User: A tyrosine sits on a strand beside an arginine-rich helix in my target, a DUF1330 domain-containing protein. How does my minibinder meet that surface?

Target: MVAYLFMERLELWDASFRDEYRALAARTTALHGGKYISVSRNHILLEGAGVPDVLSLVEFPTLGAAQEWYRSAEYQKAVKIRNTGSRDRLLLFEASAPAYAIAAGAT

Starting binder: MSLREKMAEKIERLIELLEEGKISGSMAIIYLFEYIYIFNKRYKAKGEPILSEEEDDELFKLVMAYAQKYENPGGTATDEEIEALFQ

Predicted structure:
């Protein structure tokens, strides 16, 4: 069952980490089979409070692969870099592929 | 040729490899982020401004649109083609 990483940048006080973090995060997600689905800075708040600076959605082949990615030494190096400039929220959840994608023969 | 023009050439080559099915959409995004990291360091070293947030967002939207349009497994680019992206 595929898993999704949902990431929100809740606070940003120093953006200088971004380029290095993003390069390391992209490389490490790929090593664990992750695929970027979306990254947004121009999201619209419809209800609630707290507009994150950045949203991202990444798909992993399994929840276990996503957890191994998060715990990996390589990604944890990137976390230390990110924490110098932002406070983020990262959530993992399992979800099946959308029904229209399953009809194309995905298992 | 300016650093901005060099970066544009690399982005064009990246998109060509994606259109040809030689790299996947995920690899195109990885290479884009590595380019931005490399080129922003080069801009700083020359005393030039780094990419603005608008320029960064525009590059991401461009490459993501091509990655979505030309979705493919990739993996057929030669080592020489990949190495050329980072020169």
């Amino acid at each position: 069952m595929v898993a999704y990483l949902f990431m929100e940048r809740l606070e940003l006080w120093d953006a200088s980490f971004r380029d290095e973090y993003r390069a390391l995060a992209a490389r490490t997600t790929a090593l664990h089979g992750g695929k970027y689905i979306s990254v947004s800075r121009n999201h619209i708040l419809l209800e609630g409070a707290g507009v994150p600076d950045v949203l991202s959605l990444v798909e992993f082949p399994t929840l276990g692969a996503a957890q191994e990615w998060y715990r990996s030494a390589e990604y944890q190096k990137a976390v230390k870099i990110r924490n110098t400039g932002s406070r983020d929220r990262l959530l993992l959840f399992e979800a099946s592929a959308p029904a229209y994608a399953i009809a194309a023969g995905a298992t | 040729m300016s650093l901005r023009e060099k970066m544009a050439e690399k982005i064009e080559r990246l998109i060509e490899l994606l259109e040809e099915g030689k790299i996947s959409g995920s690899m195109a995004i990885i290479y884009l982020f590595e380019y931005i990291y490399i080129f922003n360091k080069r801009y700083k070293a020359k005393g030039e401004p780094i990419l603005s947030e608008e320029e960064d967002d525009e590059l991401f939207k461009l490459v993501m649109a091509y990655a979505q349009k030309y979705e493919n497994p990739g993996g057929t680019a030669t080592d020489e083609e990949i190495e050329a992206l980072f020169q």

Advisor: Binder helix 2 lies against that tyrosine, the target's Tyr36, and the neighbouring helix, while helix 3 reaches target Arg18, Arg22, Val39 and Arg41. All structures and binding outcomes here are computed, not measured. Each round makes substitutions in the best binder so far, the reference.

User: Is a variant with glutamate 53 to proline, aspartate 56 to alanine and phenylalanine 60 to tryptophan a stronger binder? Glu53 grazes target Arg18 and Arg41, Asp56 pairs with Arg18 and Arg22, and Phe60 rests on Val39.

Advisor: No, it is predicted to be far weaker. No reliable complex emerges. A disrupted helix, lost salt bridges or crowding could each contribute.

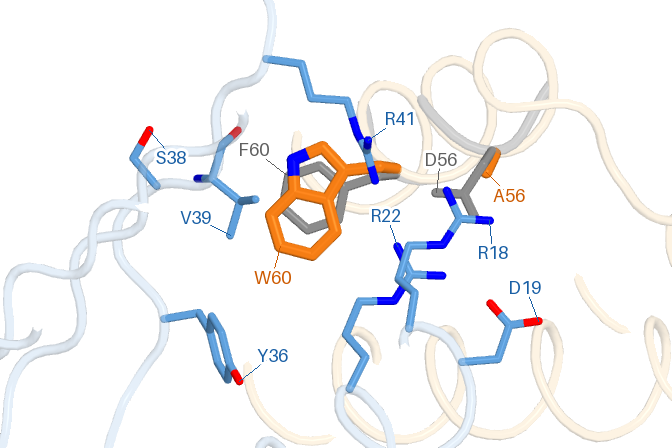
Aspartate 56 to alanine and phenylalanine 60 to tryptophan are overlaid on the reference pose near target Arg18, Arg22 and Val39, with old side chains gray, new ones orange and target residues blue. In every panel, a dashed line is a polar contact in that particular model; the text goes by what most predictions agree on, which may be fewer bonds.

User: Assess serine 26 to phenylalanine, glutamate 53 to alanine and aspartate 56 to arginine. Ser26 skims target Gly34, Lys35 and Tyr36; both acids face the target's arginines.

Advisor: Likely to lose much of its affinity. The binder has no dependable placement. Charge repulsion at its Arg56 is plausible, though not isolated.

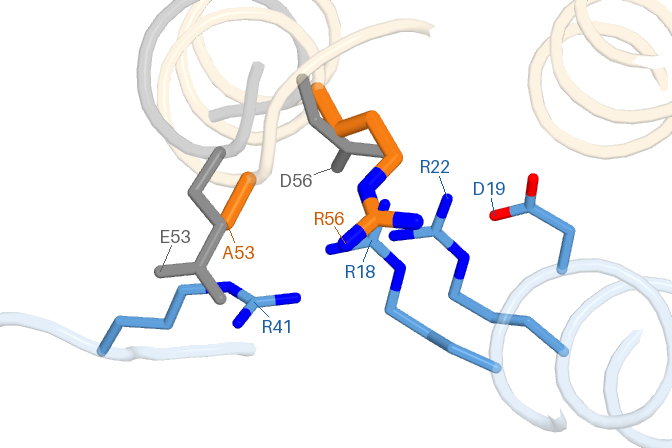
Aspartate 56 to arginine and glutamate 53 to alanine, overlaid on the reference pose near target Arg18, Arg22 and Arg41.

User: Is phenylalanine 60 to proline alone, opposite target Val39, an upgrade or a downgrade?

Advisor: A large predicted downgrade, with no convincing complex. Proline probably distorts helix 3 while removing hydrophobic contact.

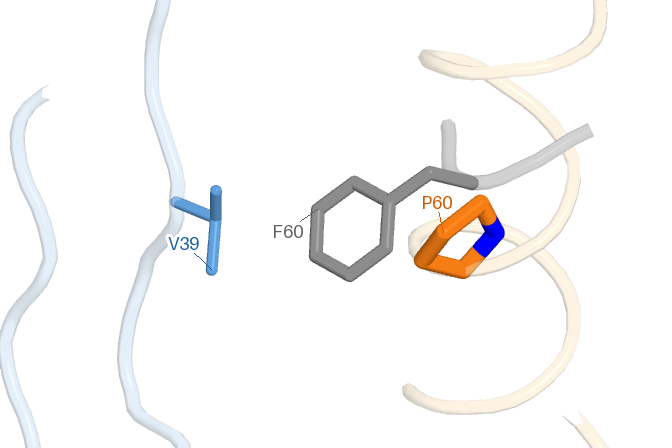
Phenylalanine 60 to proline, beside target Val39.

User: Should glutamate 34 to leucine, isoleucine 36 to methionine and phenylalanine 60 to valine leave binding intact? Glu34 pairs with target Arg27, Ile36 brushes Asp19 and Arg22, and Phe60 covers Val39.

Advisor: Expect a change, much for the worse. The pose becomes uncertain, perhaps because valine is short and poorly suited to helices, though any of the three could contribute.

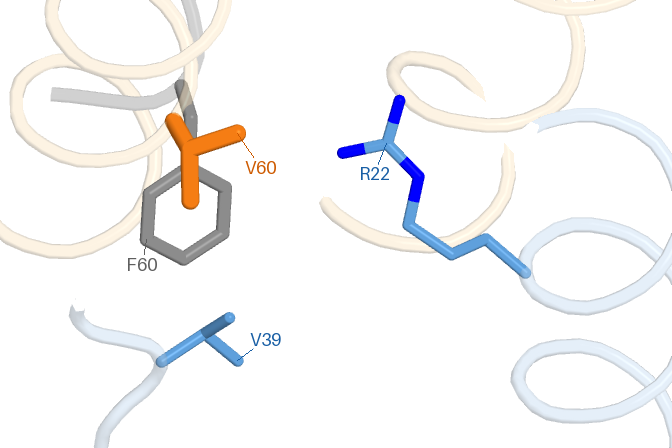
Phenylalanine 60 to valine, near target Arg22 and Val39.

User: Do tyrosine 37 to leucine, phenylalanine 39 to leucine and glutamine 68 to histidine make a stronger binder? Tyr37 lies against target Asp19, Glu20 and Ala23, Phe39 has no lasting contact, and Gln68 grazes Ile37.

Advisor: Yes, stronger in prediction, and this becomes the reference. Leu37 still meets target Asp19 and Glu20, while Leu39 stays off the interface. His68 hydrogen-bonds to the target's Tyr36 backbone and leans on Ile37, and binder Met64 reaches Val39. Closer contact with the strand may explain the gain.

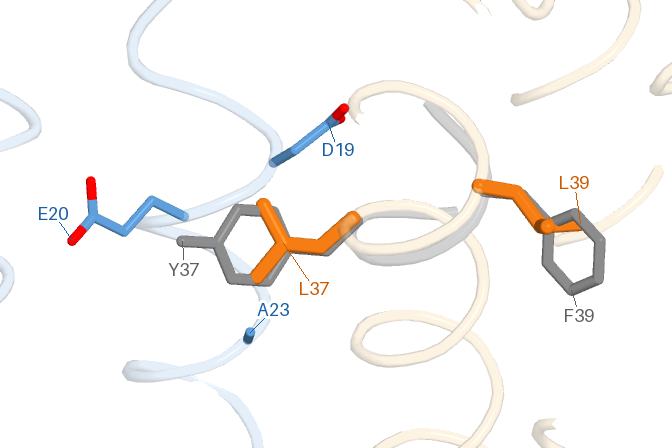
Tyrosine 37 to leucine and phenylalanine 39 to leucine, with target Asp19, Glu20 and Ala23.

User: Assess serine 26 to histidine with aspartate 56 to glutamine. Ser26 now hydrogen-bonds to the target's Gly34 backbone; Asp56 bridges Arg18 and Arg22, close to the like-charged Asp19.

Advisor: Likely to lose affinity. His26 keeps the backbone bond and adds target Ala30, and Gln56 bonds to target Asp19. The added contacts probably cannot replace Asp56's salt bridges, although His26 may share responsibility.

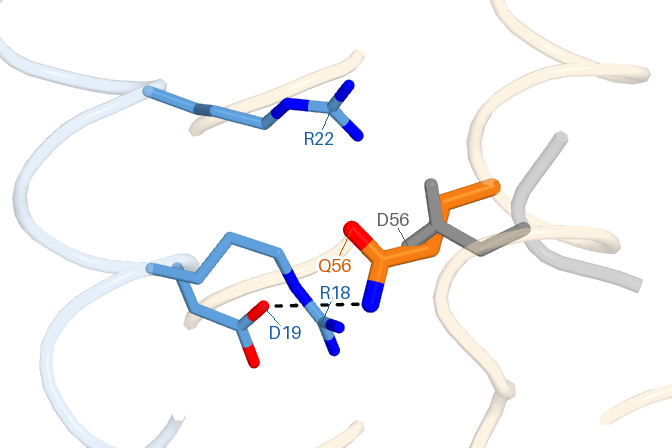
Aspartate 56 to glutamine, among target Arg18, Asp19 and Arg22.

User: Are leucine 39 to phenylalanine and histidine 68 to glutamine together an upgrade or a downgrade? Leu39 lacks a steady partner; His68 holds target Tyr36 and Ile37.

Advisor: A predicted downgrade. Gln68 bonds to the target's Ile37 backbone instead, and binder Met64 leaves Ser38 and Val39. At least one of the reverted substitutions apparently matters.

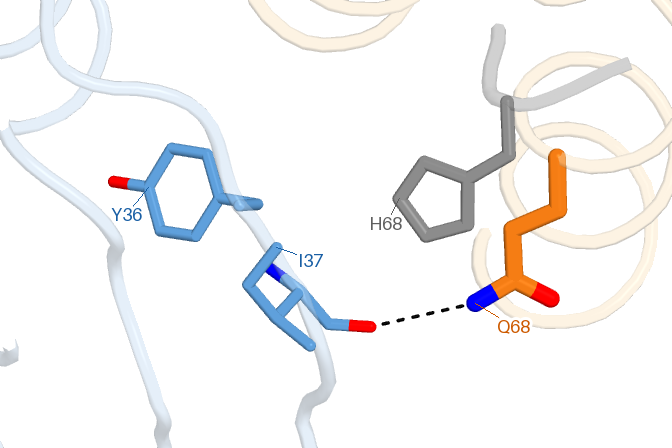
Histidine 68 to glutamine, beside target Tyr36 and Ile37.

User: Should isoleucine 30 to alanine and isoleucine 36 to valine leave binding intact? Ile30 sits against target Ala26 and Arg27; Ile36 brushes Asp19 and Arg22.

Advisor: Expect a change for the better; both carry forward. Each keeps its contacts, while binder Ser26 and Met27 settle against target Ala30, although salt bridges to Arg41 disappear. Smaller side chains may let helix 2 sit closer.

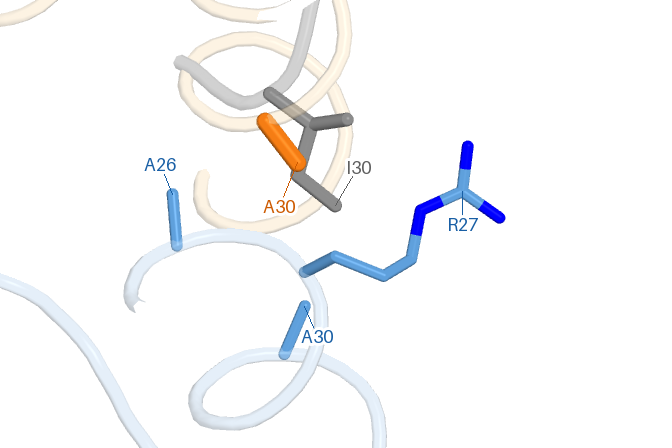
Isoleucine 30 to alanine, facing target Ala26, Arg27 and Ala30.

User: Is the serine 2 to threonine variant stronger? This loop residue has no persistent target contact.

Advisor: No, it is predicted to bind about as well. Threonine also stays clear of the target, and the reference stands.

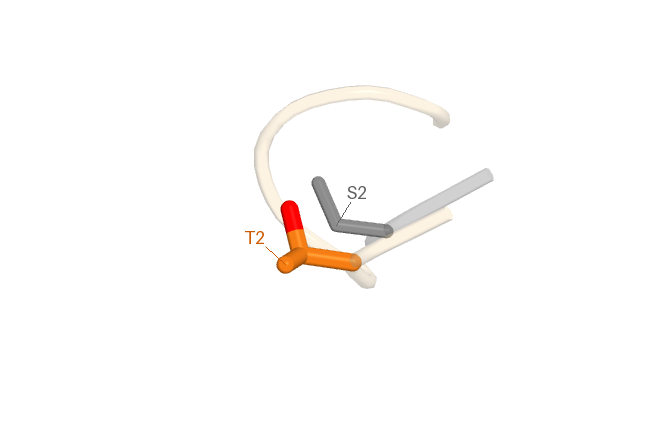
Serine 2 to threonine, with no target residue nearby.

User: Assess phenylalanine 33 to tyrosine with valine 36 to isoleucine. Phe33 covers target Arg22, Ala23 and Ala26; Val36 skims Asp19 and Arg22.

Advisor: Affinity probably holds, and neither is kept. Contacts are unchanged, suggesting either ring fits.

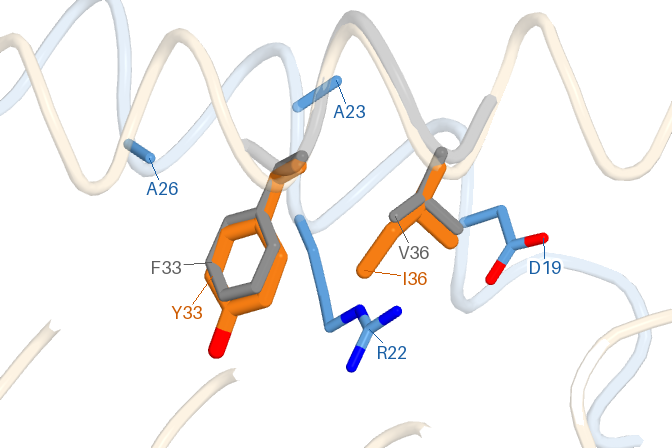
Phenylalanine 33 to tyrosine and valine 36 to isoleucine, with target Asp19, Arg22, Ala23 and Ala26.

User: Is glutamate 34 to asparagine an upgrade or a downgrade? Glu34 pairs with target Arg27.

Advisor: A computed downgrade. Asn34 only grazes target Ala23, binder Met27 loses Arg27, and binder Glu71 loses its salt bridge to Lys35. The cost may reflect this wider loosening.

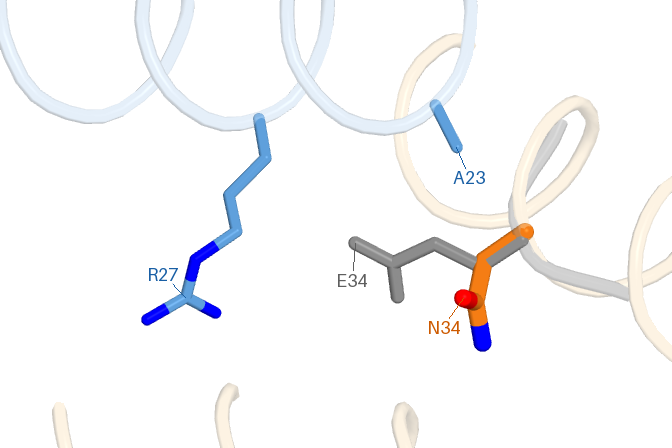
Glutamate 34 to asparagine, near target Ala23 and Arg27.

User: Should tyrosine 35 to alanine leave binding intact? Tyr35 has no steady target contact.

Advisor: Expect a change for the better, making this the reference. Ala35 has no partner either. Binder Asp57 regains its salt bridge to target Arg41, while binder Glu34 loses Arg27. These contacts do not clearly explain the gain.

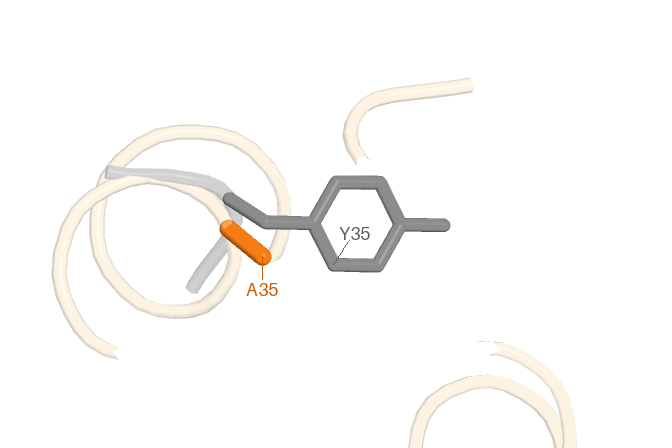
Tyrosine 35 to alanine, with no target residue nearby.

User: Is the leucine 37 to phenylalanine variant stronger? Leu37 rests on target Asp19 and Glu20.

Advisor: No, modelled binding is similar, so leucine stays. The ring also reaches target Ala23, apparently to little benefit.

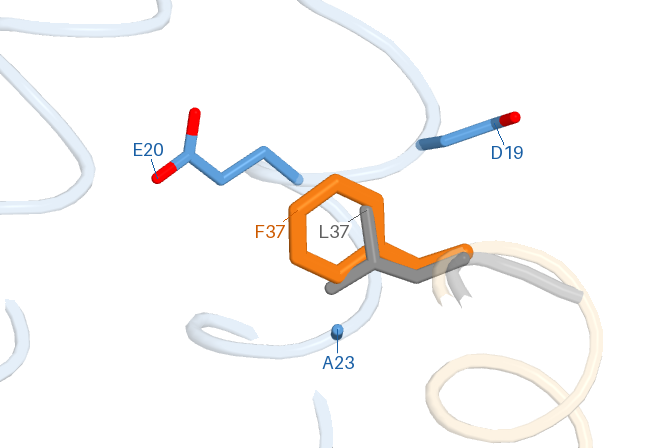
Leucine 37 to phenylalanine, against target Asp19, Glu20 and Ala23.

User: Assess leucine 37 to tyrosine, on that same patch, with histidine 68 to arginine, at target Tyr36 and Ile37.

Advisor: Likely neither gain nor loss, so the reference stands. Tyr37 keeps leucine's contacts, while Arg68 only brushes the strand, suggesting histidine's backbone bond is dispensable here.

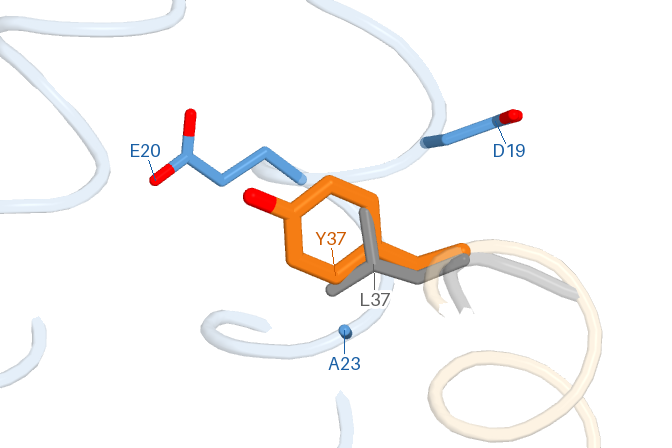
Leucine 37 to tyrosine, beside target Asp19, Glu20 and Ala23.

User: Are isoleucine 29 to methionine, glutamate 34 to isoleucine and aspartate 57 to arginine an upgrade or a downgrade? Ile29 meets target Tyr36, Glu34 now grazes Ala23, and Asp57 pairs with Arg41.

Advisor: A large predicted downgrade, with no trustworthy pose. Arg57 may repel target Arg41, but the substitutions cannot be separated.

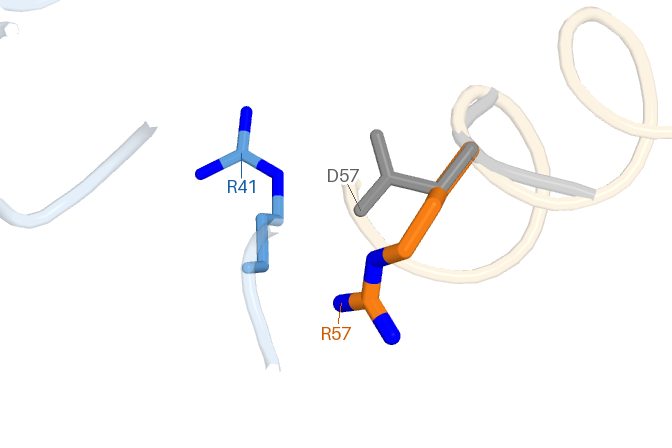
Aspartate 57 to arginine, overlaid on the reference pose beside target Arg41.

User: Should glutamate 53 to tyrosine and phenylalanine 60 to leucine leave binding intact? Glu53 now bridges target Arg18 and Arg41; Phe60 covers Val39.

Advisor: Expect it to stay intact; neither is kept. Tyr53 lies against target Arg41, and Leu60 still covers Val39. New salt bridges, from binder Glu34 and Asp56 to target Arg27 and Arg41 respectively, may compensate.

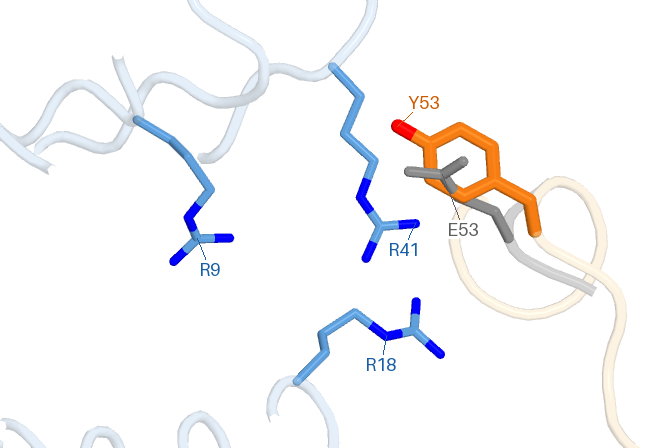
Glutamate 53 to tyrosine, among target Arg9, Arg18 and Arg41.

User: Which design comes out best?

Advisor: The one carrying Ala30, Ala35, Val36, Leu37, Leu39 and His68. It has a confidently modelled interface and is predicted to bind far better than the start.

Final binder: MSLREKMAEKIERLIELLEEGKISGSMAIAYLFEAVLILNKRYKAKGEPILSEEEDDELFKLVMAYAHKYENPGGTATDEEIEALFQ

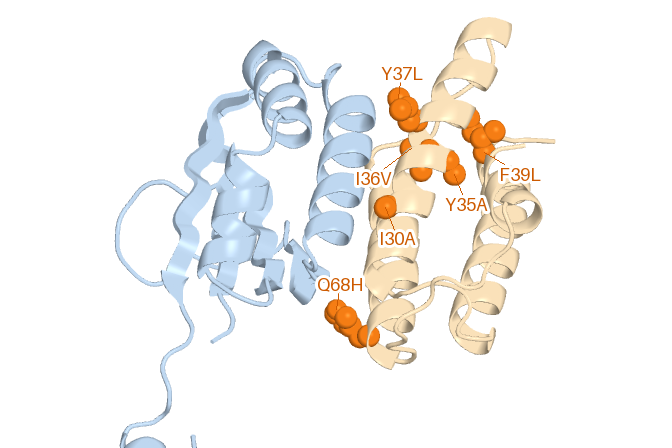
The final complex, with the target pale blue, the binder pale orange and substituted side chains as orange spheres.

User: What does this target want from a binder?

Advisor: The predictions favor hydrophobic packing bordered by acids. On binder helix 2, that means Ile29 against target Tyr36, small residues at 30, 35 and 36, an aromatic ring at 33, and leucine or an aromatic at 37.

On helix 3, they favor Asp56 and Asp57 facing the target's arginines, phenylalanine or leucine at 60 over target Val39, and Met64 and His68 along the strand, with arginine apparently tolerated at 68.

They disfavor proline at 60 and asparagine at 34. Replacing Asp56 or Asp57, or putting valine or tryptophan at 60, also looks risky, though that evidence comes only from combined substitutions.